Student: How does a binder grip a helical surface where leucine, tryptophan and methionine lie among acidic and basic side chains? It has to cover greasy groups without stranding the charges beside them. The target is a pentatricopeptide repeat-containing protein from flowering plants, possibly just one domain of it.

Target sequence: MARVLKGDDALELCERMIEAHCEPSVHTYNMLMVMFFEMGEAHRALDIWLEMDTRGCQRAIDTYEIMIDGLFDRGRTEHATALLDEVINRDMKLSYKKFDARMLRLSAVGDLGAIYRLSEHMRRFYNVAMSRRFAITQKKKSIGLRRK

Starting minibinder, 65 residues: MTQEEIDNVIIQALLDEVAELLEELARAAGSGDRRAQEAIIRKIISILRAILNALRRRRRRRRRR

This is the structural model for those sequences.
């Protein structure tokens, strides 16, 4: 059974690490952000994002994914989409494990452009077979209007 | 986006959280729930302090070049 730290305990641990001149890792910050989003305390997760810059801790792709997903879950759709577009524009490799969930979230808000951009981005990173399947589907729609 | 522009997205999300907390504060004040009012106000102050600190860090970075 995985232990989930309480918010106060996790924050206290982070403060003790800093007091001991032991900088928290990106993984530590990411775990705290997930915990705060799960607790319904999104503002504390957002604060960690800003704190990472103050501490000189560079945000990783996992950090972006946690923030994007947490902002969607909080209903901050426009901010989540802005970060998602930034990940796409930087050609950062997103985990495909969350692809279906993110597509569902974008579909719920009706952002067809973001759906297309995310789909194209994932196709580019994950293999030729996926790329060919997508291209074949698009050609069938166009040719289907003419042939059938 | 620059790192500063990305942090602006996060600051805007924090401001949205403040706006929602202000609505909660208004409801708590209407019901006379003093404990809830104090807790909500502490959250708002914490958020505003975090935003201010982020803005001050930017000014120091620009001056150092």
């Amino acid at each position: 059974m995985a232990r989930v730290l309480k918010g106060d305990d996790a924050l206290e641990l982070c403060e003790r690490m800093i007091e001991a001149h032991c900088e928290p890792s990106v993984h530590t910050y990411n775990m705290l952000m997930v915990m705060f989003f799960e607790m319904g305390e999104a503002h504390r997760a957002l604060d960690i994002w800003l704190e990472m810059d103050t501490r000189g801790c560079q945000r990783a792709i996992d950090t972006y994914e946690i923030m994007i997903d947490g902002l969607f879950d909080r209903g901050r759709t426009e901010h989540a989409t802005a970060l998602l577009d930034e990940v796409i524009n930087r050609d950062m490799k997103l985990s495909y494990k969350k692809f279906d969930a993110r597509m569902l979230r974008l579909s719920a808000v009706g952002d067809l452009g973001a759906i297309y951009r995310l789909s194209e981005h994932m196709r580019r990173f994950y293999n030729v077979a996926m790329s060919r399947r997508f291209a074949i589907t698009q050609k069938k729609k166009s040719i289907g209007l003419r042939r059938k | 986006m620059t790192q500063e522009e990305i942090d602006n997205v996060i600051i805007q999300a924090l401001l949205d959280e403040v706006a929602e907390l202000l609505e909660e504060l208004a409801r708590a004040a209407g019901s006379g729930d003093r404990r809830a009012q104090e807790a909500i106000i502490r959250k708002i102050i914490s958020i505003l302090r975090a935003i201010l600190n982020a803005l001050r860090r930017r000014r120091r970075r620009r001056r150092r070049r």

Tutor: Every structure and outcome here is computed, and nothing is measured. The binder's first helix lies along the target's Leu46, Trp49 and Leu50, with its second helix alongside. We compare each mutant with the reference, the best design up to that point, beginning with the starting one.

Student: What happens with the binder's Met1 to Lys together with Glu20 to Leu?

Tutor: That mutant scores far below the reference. Met1, in the terminal loop, rests against the target's Glu86 and makes backbone hydrogen bonds to Glu86 and Arg90. Glu20, in the first helix, forms salt bridges with the target's Arg74 and Arg76. The mutant cannot be placed reliably, and either substitution could be responsible.

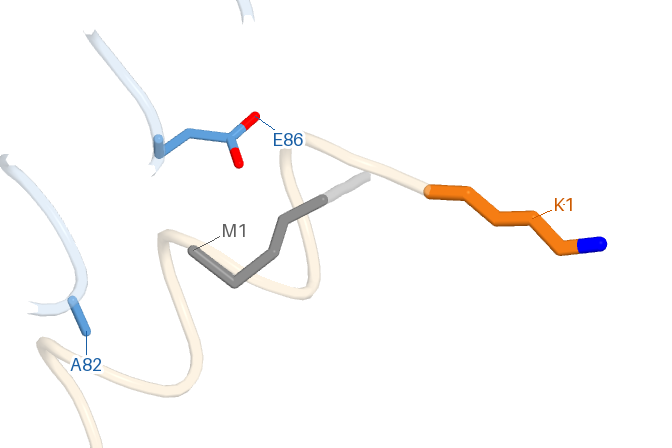
Met1 to Lys, overlaid on the earlier pose near Ala82 and Glu86, with the old side chain gray, the new one orange and target residues blue. Here and below, any dashes link polar atoms that lie close in one sampled model; the text goes by what most predictions agree on, which may be fewer bonds.

Student: And Met1 to Gln alone?

Tutor: It also underperforms badly in silico, again without a dependable pose. Glutamine can make the same backbone bonds, so methionine's nonpolar side chain probably matters.

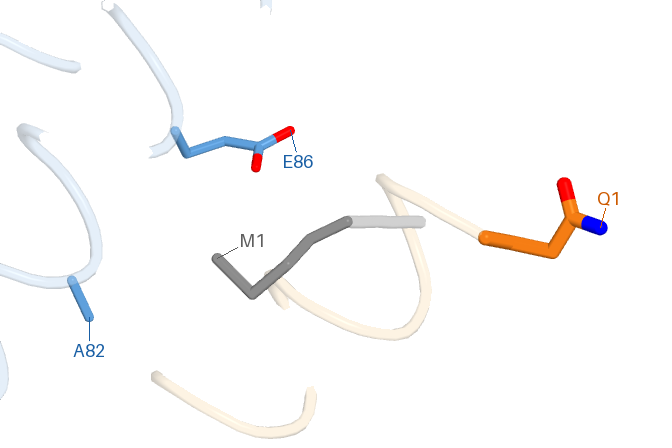
Met1 to Gln, overlaid on the earlier pose beside the target's Ala82 and Glu86.

Student: What about Ala50 to Ile, in the binder's second helix?

Tutor: This is predicted to bind more tightly and becomes the reference. Alanine only grazes the target's Asp47 and Leu50, whereas isoleucine settles against His43 and Asp47, plausibly filling spare room. The binder's Arg57 also gains a salt bridge to the target's Glu51 and a hydrogen bond to Thr54, although binder Glu17 loses its packing against His43 and Arg74.

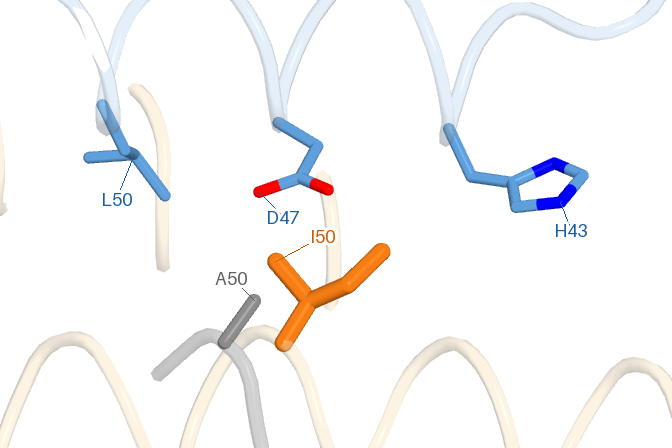
Ala50 to Ile, with the target's His43, Asp47 and Leu50.

Student: How does Gln3 to Lys fare, near the binder's start?

Tutor: It scores level with the reference, so Gln3 stays. A hydrogen bond to the target's Arg59 gives way to contact and a salt bridge with Asp53, apparently an even trade.

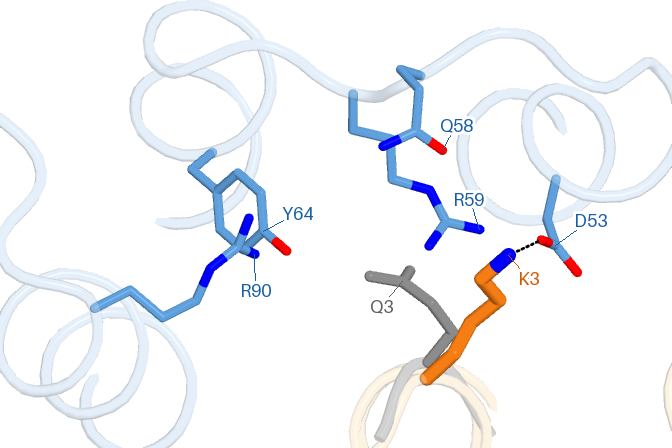
Gln3 to Lys, near target residues including Asp53 and Arg59.

Student: Does Ile6 to Leu, in the first helix, change anything?

Tutor: Predicted binding is about the same, and we keep isoleucine. Ile6 touches the target's Trp49 and Glu86, while leucine retains only Glu86. The binder's Asp7 also loses its hydrogen bond to Trp49, so those particular contacts seem dispensable.

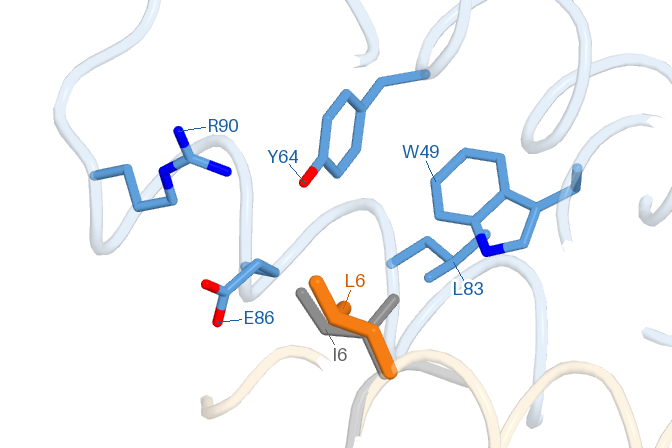
Ile6 to Leu, with target neighbours including Trp49 and Glu86.

Student: And Gln12 to Gly, further along that helix?

Tutor: The mutant ties with the reference and is set aside. Either residue just brushes the target's His79. The binder's Val9 gains a backbone hydrogen bond to His79, while Asp7 loses its bond to Trp49. Glycine generally destabilizes helices, but no net cost shows here.

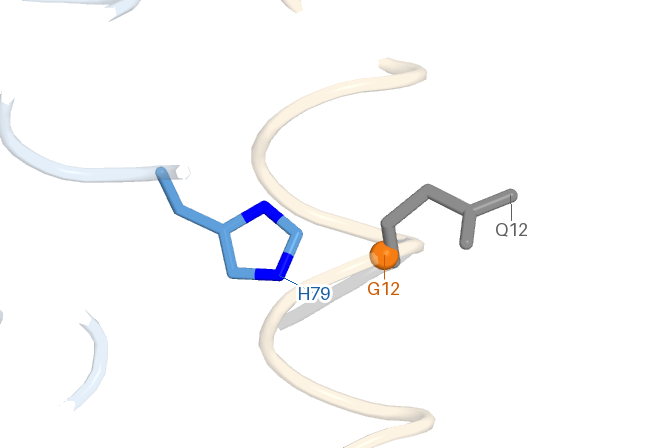
Gln12 to Gly, beside the target's His79.

Student: What does an acid do at binder position 3, with Gln3 to Asp?

Tutor: It scores much like the reference, so glutamine remains. Aspartate gives up the bond to the target's Arg59 and sits near the like-charged Asp53, but pairs with Arg90. Having partners of both signs nearby may explain why either charge is tolerated.

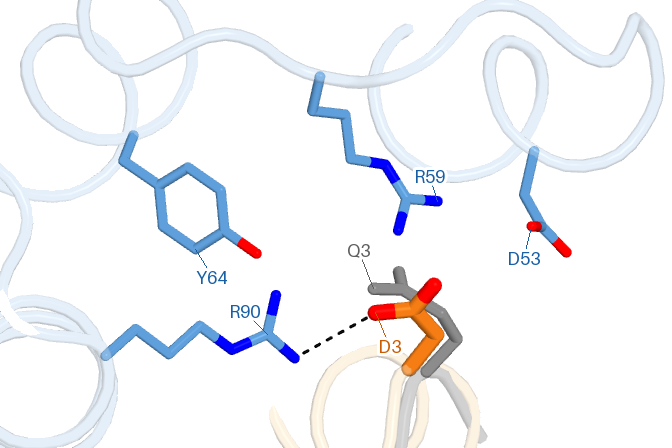
Gln3 to Asp, among the target's Asp53, Arg59, Tyr64 and Arg90.

Student: Back on the second helix, what about Ile50 to Asn?

Tutor: It underperforms the reference in silico. Asparagine touches and hydrogen-bonds to the target's Asp47 but loses His43, and the salt bridge from binder Arg57 to target Glu51 disappears. Taken with alanine, this suggests that nonpolar bulk is worth more here than a hydrogen bond.

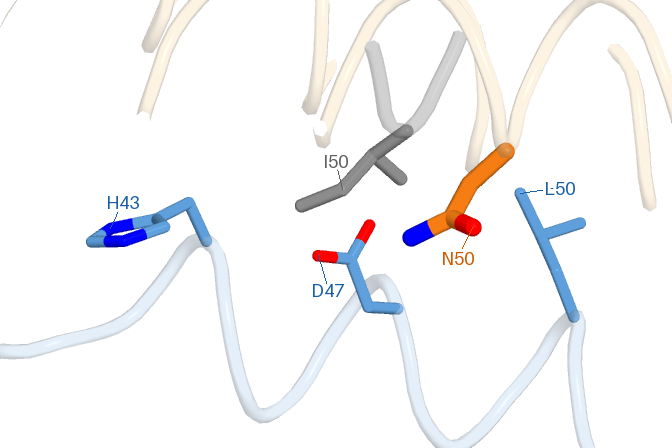
Ile50 to Asn, with the target's His43, Asp47 and Leu50.

Student: Suppose Met1 to Lys is paired with Glu20 to Ala?

Tutor: The pair is predicted to bind far more weakly. Lysine still leans on the target's Glu86 but lacks the backbone hydrogen bond. Alanine forfeits the salt bridges to Arg74 and Arg76, hardly reaching the latter. Since replacing Met1 alone is already costly, we cannot tell how much Glu20 contributes.

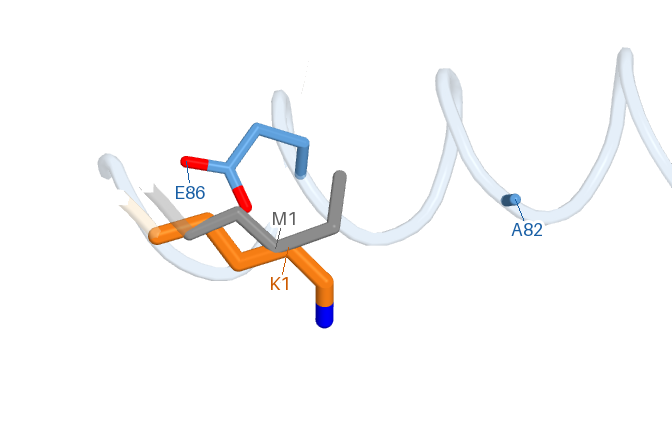
Met1 to Lys, beside the target's Ala82 and Glu86.

Student: What about Asp7 to Glu in the first helix, with Arg57 to Lys in the second?

Tutor: This mutant outperforms the reference in silico and replaces it, carrying both substitutions alongside Ile50. Lys57 preserves arginine's contacts with the target's Glu51 and Thr54. Glu7 loses aspartate's hydrogen bond to Trp49, contact with Leu50 and salt bridge with Arg59, yet stays near the like-charged Asp53. The contacts don't explain the gain, and neither substitution can be credited separately.

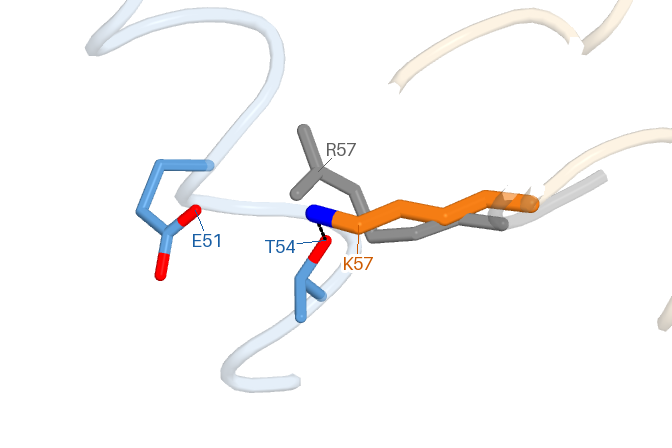
Arg57 to Lys, with the target's Glu51 and Thr54.

Student: How does Leu14 to Thr do, midway along the first helix?

Tutor: It scores far below the new reference. Leucine nestles against the target's His43 and Leu46, while threonine scarcely reaches Leu46. The shorter, more polar side chain probably leaves that patch poorly covered.

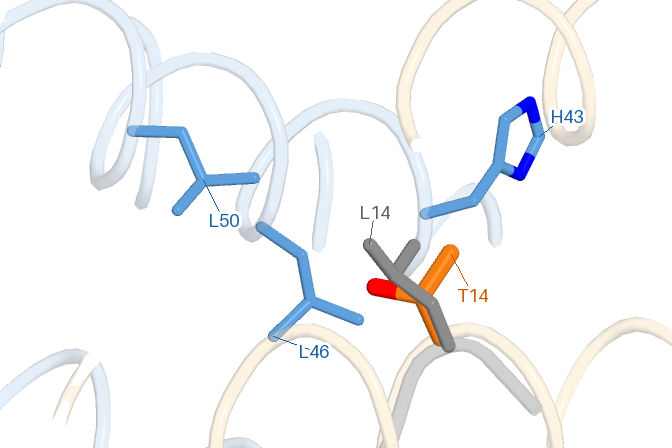
Leu14 to Thr, facing the target's His43, Leu46 and Leu50.

Student: And a larger residue, Leu14 to Phe?

Tutor: It is predicted to bind more weakly, though the drop is smaller than with threonine. The ring keeps the target's His43 and Leu46 and adds Ala42. However, the binder's Ile10 and Ala13 both lose Leu46, and Ile10 loses Leu50, as they pick up contacts elsewhere. The extra bulk seems to nudge the helix out of its fit.

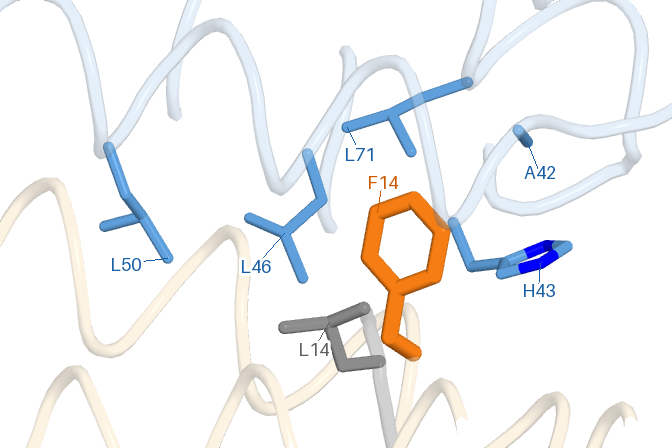
Leu14 to Phe, with target residues including Ala42, His43 and Leu46.

Student: What happens one turn along, with Glu17 to Trp?

Tutor: That scores below the reference. Tryptophan lies against the target's Ala42, Leu46, Arg74 and Arg76, but cannot replace glutamate's salt bridges to those arginines. The binder's Glu20 also loses its bridge to Arg74, and Ala13 loses Leu46. Charge pairing appears to suit this spot better than broad contact.

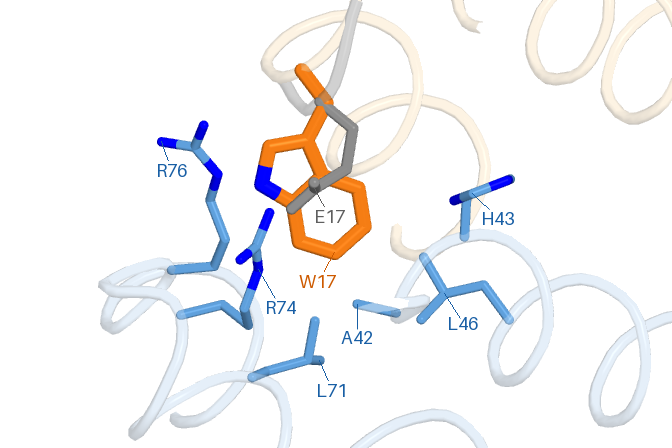
Glu17 to Trp, near target residues including Leu46, Arg74 and Arg76.

Student: And Asp16 to Ser in the first helix, with Lys43 to Asn in the second?

Tutor: Together they leave predicted binding essentially unchanged, and neither is kept. Serine retains the contact and backbone hydrogen bond with the target's Arg76 but drops the bond to His79. Asparagine loses lysine's contact with the target's His43. Both lost interactions look minor.

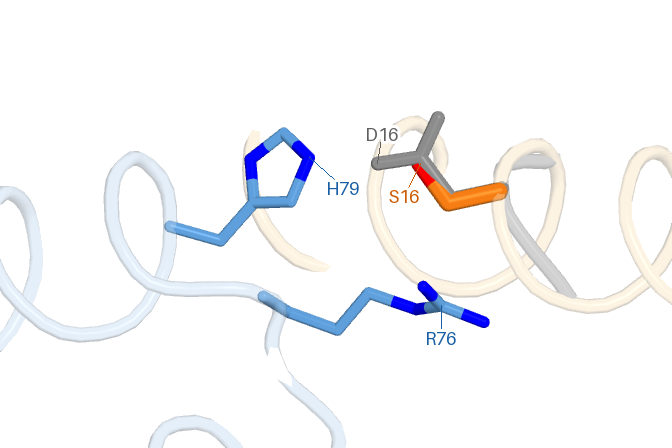
Asp16 to Ser, with the target's Arg76 and His79.

Student: What about Ile10 to Tyr combined with Glu17 to Gln?

Tutor: The mutant underperforms by a wide margin in silico, and its pose is too uncertain to read. Ile10 normally fits among the target's Leu46, Trp49, Leu50 and Met67, where tyrosine may be too large. Glutamine removes the charge that pairs with Arg74 and Arg76. Either or both could account for the loss.

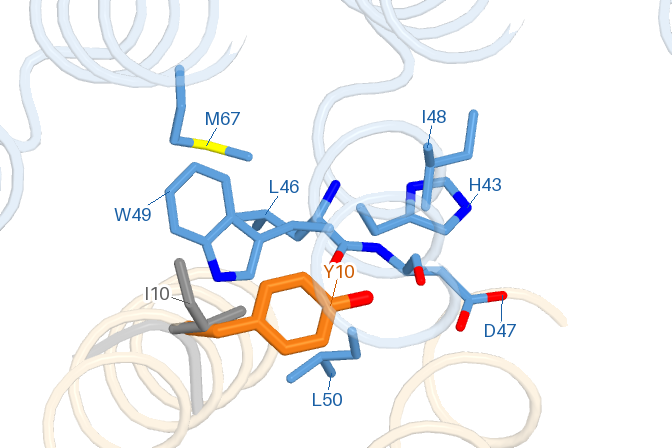
Ile10 to Tyr, overlaid on the earlier pose among target residues including Leu46, Trp49, Leu50 and Met67.

Student: How about Leu14 to Arg?

Tutor: Predicted binding is far weaker, with no trustworthy placement. A long, charged side chain replaces the leucine that covers the target's His43 and Leu46. Together with threonine and phenylalanine, this points to a spot selective for both size and nonpolar character.

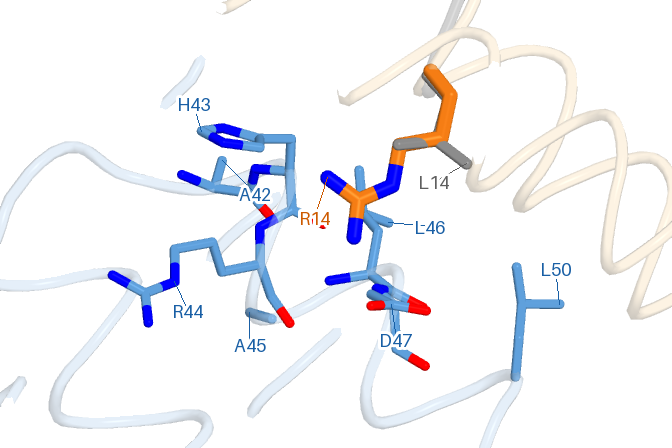
Leu14 to Arg, overlaid on the earlier pose near target residues including His43 and Leu46.

Student: And Arg60 to Ala, late in the second helix?

Tutor: It scores on a par with the reference and is not adopted. Neither side chain makes lasting contact with the target, which fits the lack of effect.

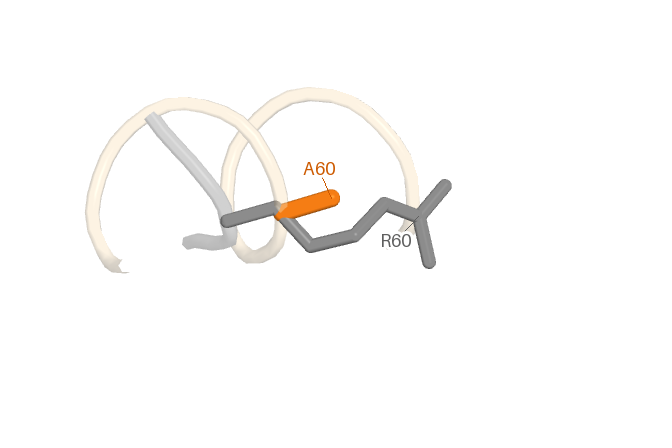
Arg60 to Ala, with no target residue close enough to draw.

Student: Which design comes out best overall?

Tutor: The one carrying Ala50 to Ile, Asp7 to Glu and Arg57 to Lys. It scores far above the start, and its interface is confidently predicted.

Final sequence: MTQEEIENVIIQALLDEVAELLEELARAAGSGDRRAQEAIIRKIISILRIILNALRKRRRRRRRR

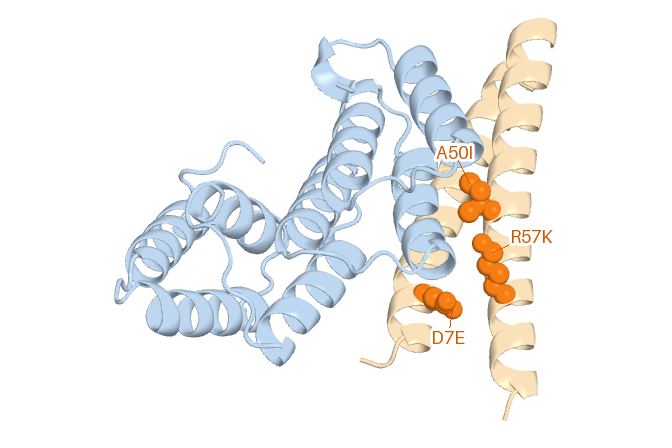
The final complex, with the target pale blue, the binder pale orange and the side chains that differ from the start as orange spheres.

Student: So what does this target want from a binder?

Tutor: The predictions favor a nonpolar stripe on the binder's first helix: Leu14 against the target's His43 and Leu46, and Ile10 among Leu46, Trp49, Leu50 and Met67, though Ile10 is never varied alone. Binder Val9 and Ala13, both untested, extend that stripe toward the target's His79.

At one end, they favor Met1 beside the target's Glu86. At the other, they favor Glu17, probably supported by Glu20, facing Arg74 and Arg76. On the second helix, they prefer Ile50 against the target's Asp47. Lys57, by the target's Glu51 and Thr54, is favored as a pair with Glu7.

Binder positions 3, 6, 12, 16, 43 and 60 tolerate the substitutions tried. The predictions advise against polar replacements for Met1, Leu14 or Ile50, and against aromatic rings at 14 or 17, even when those rings touch more of the target.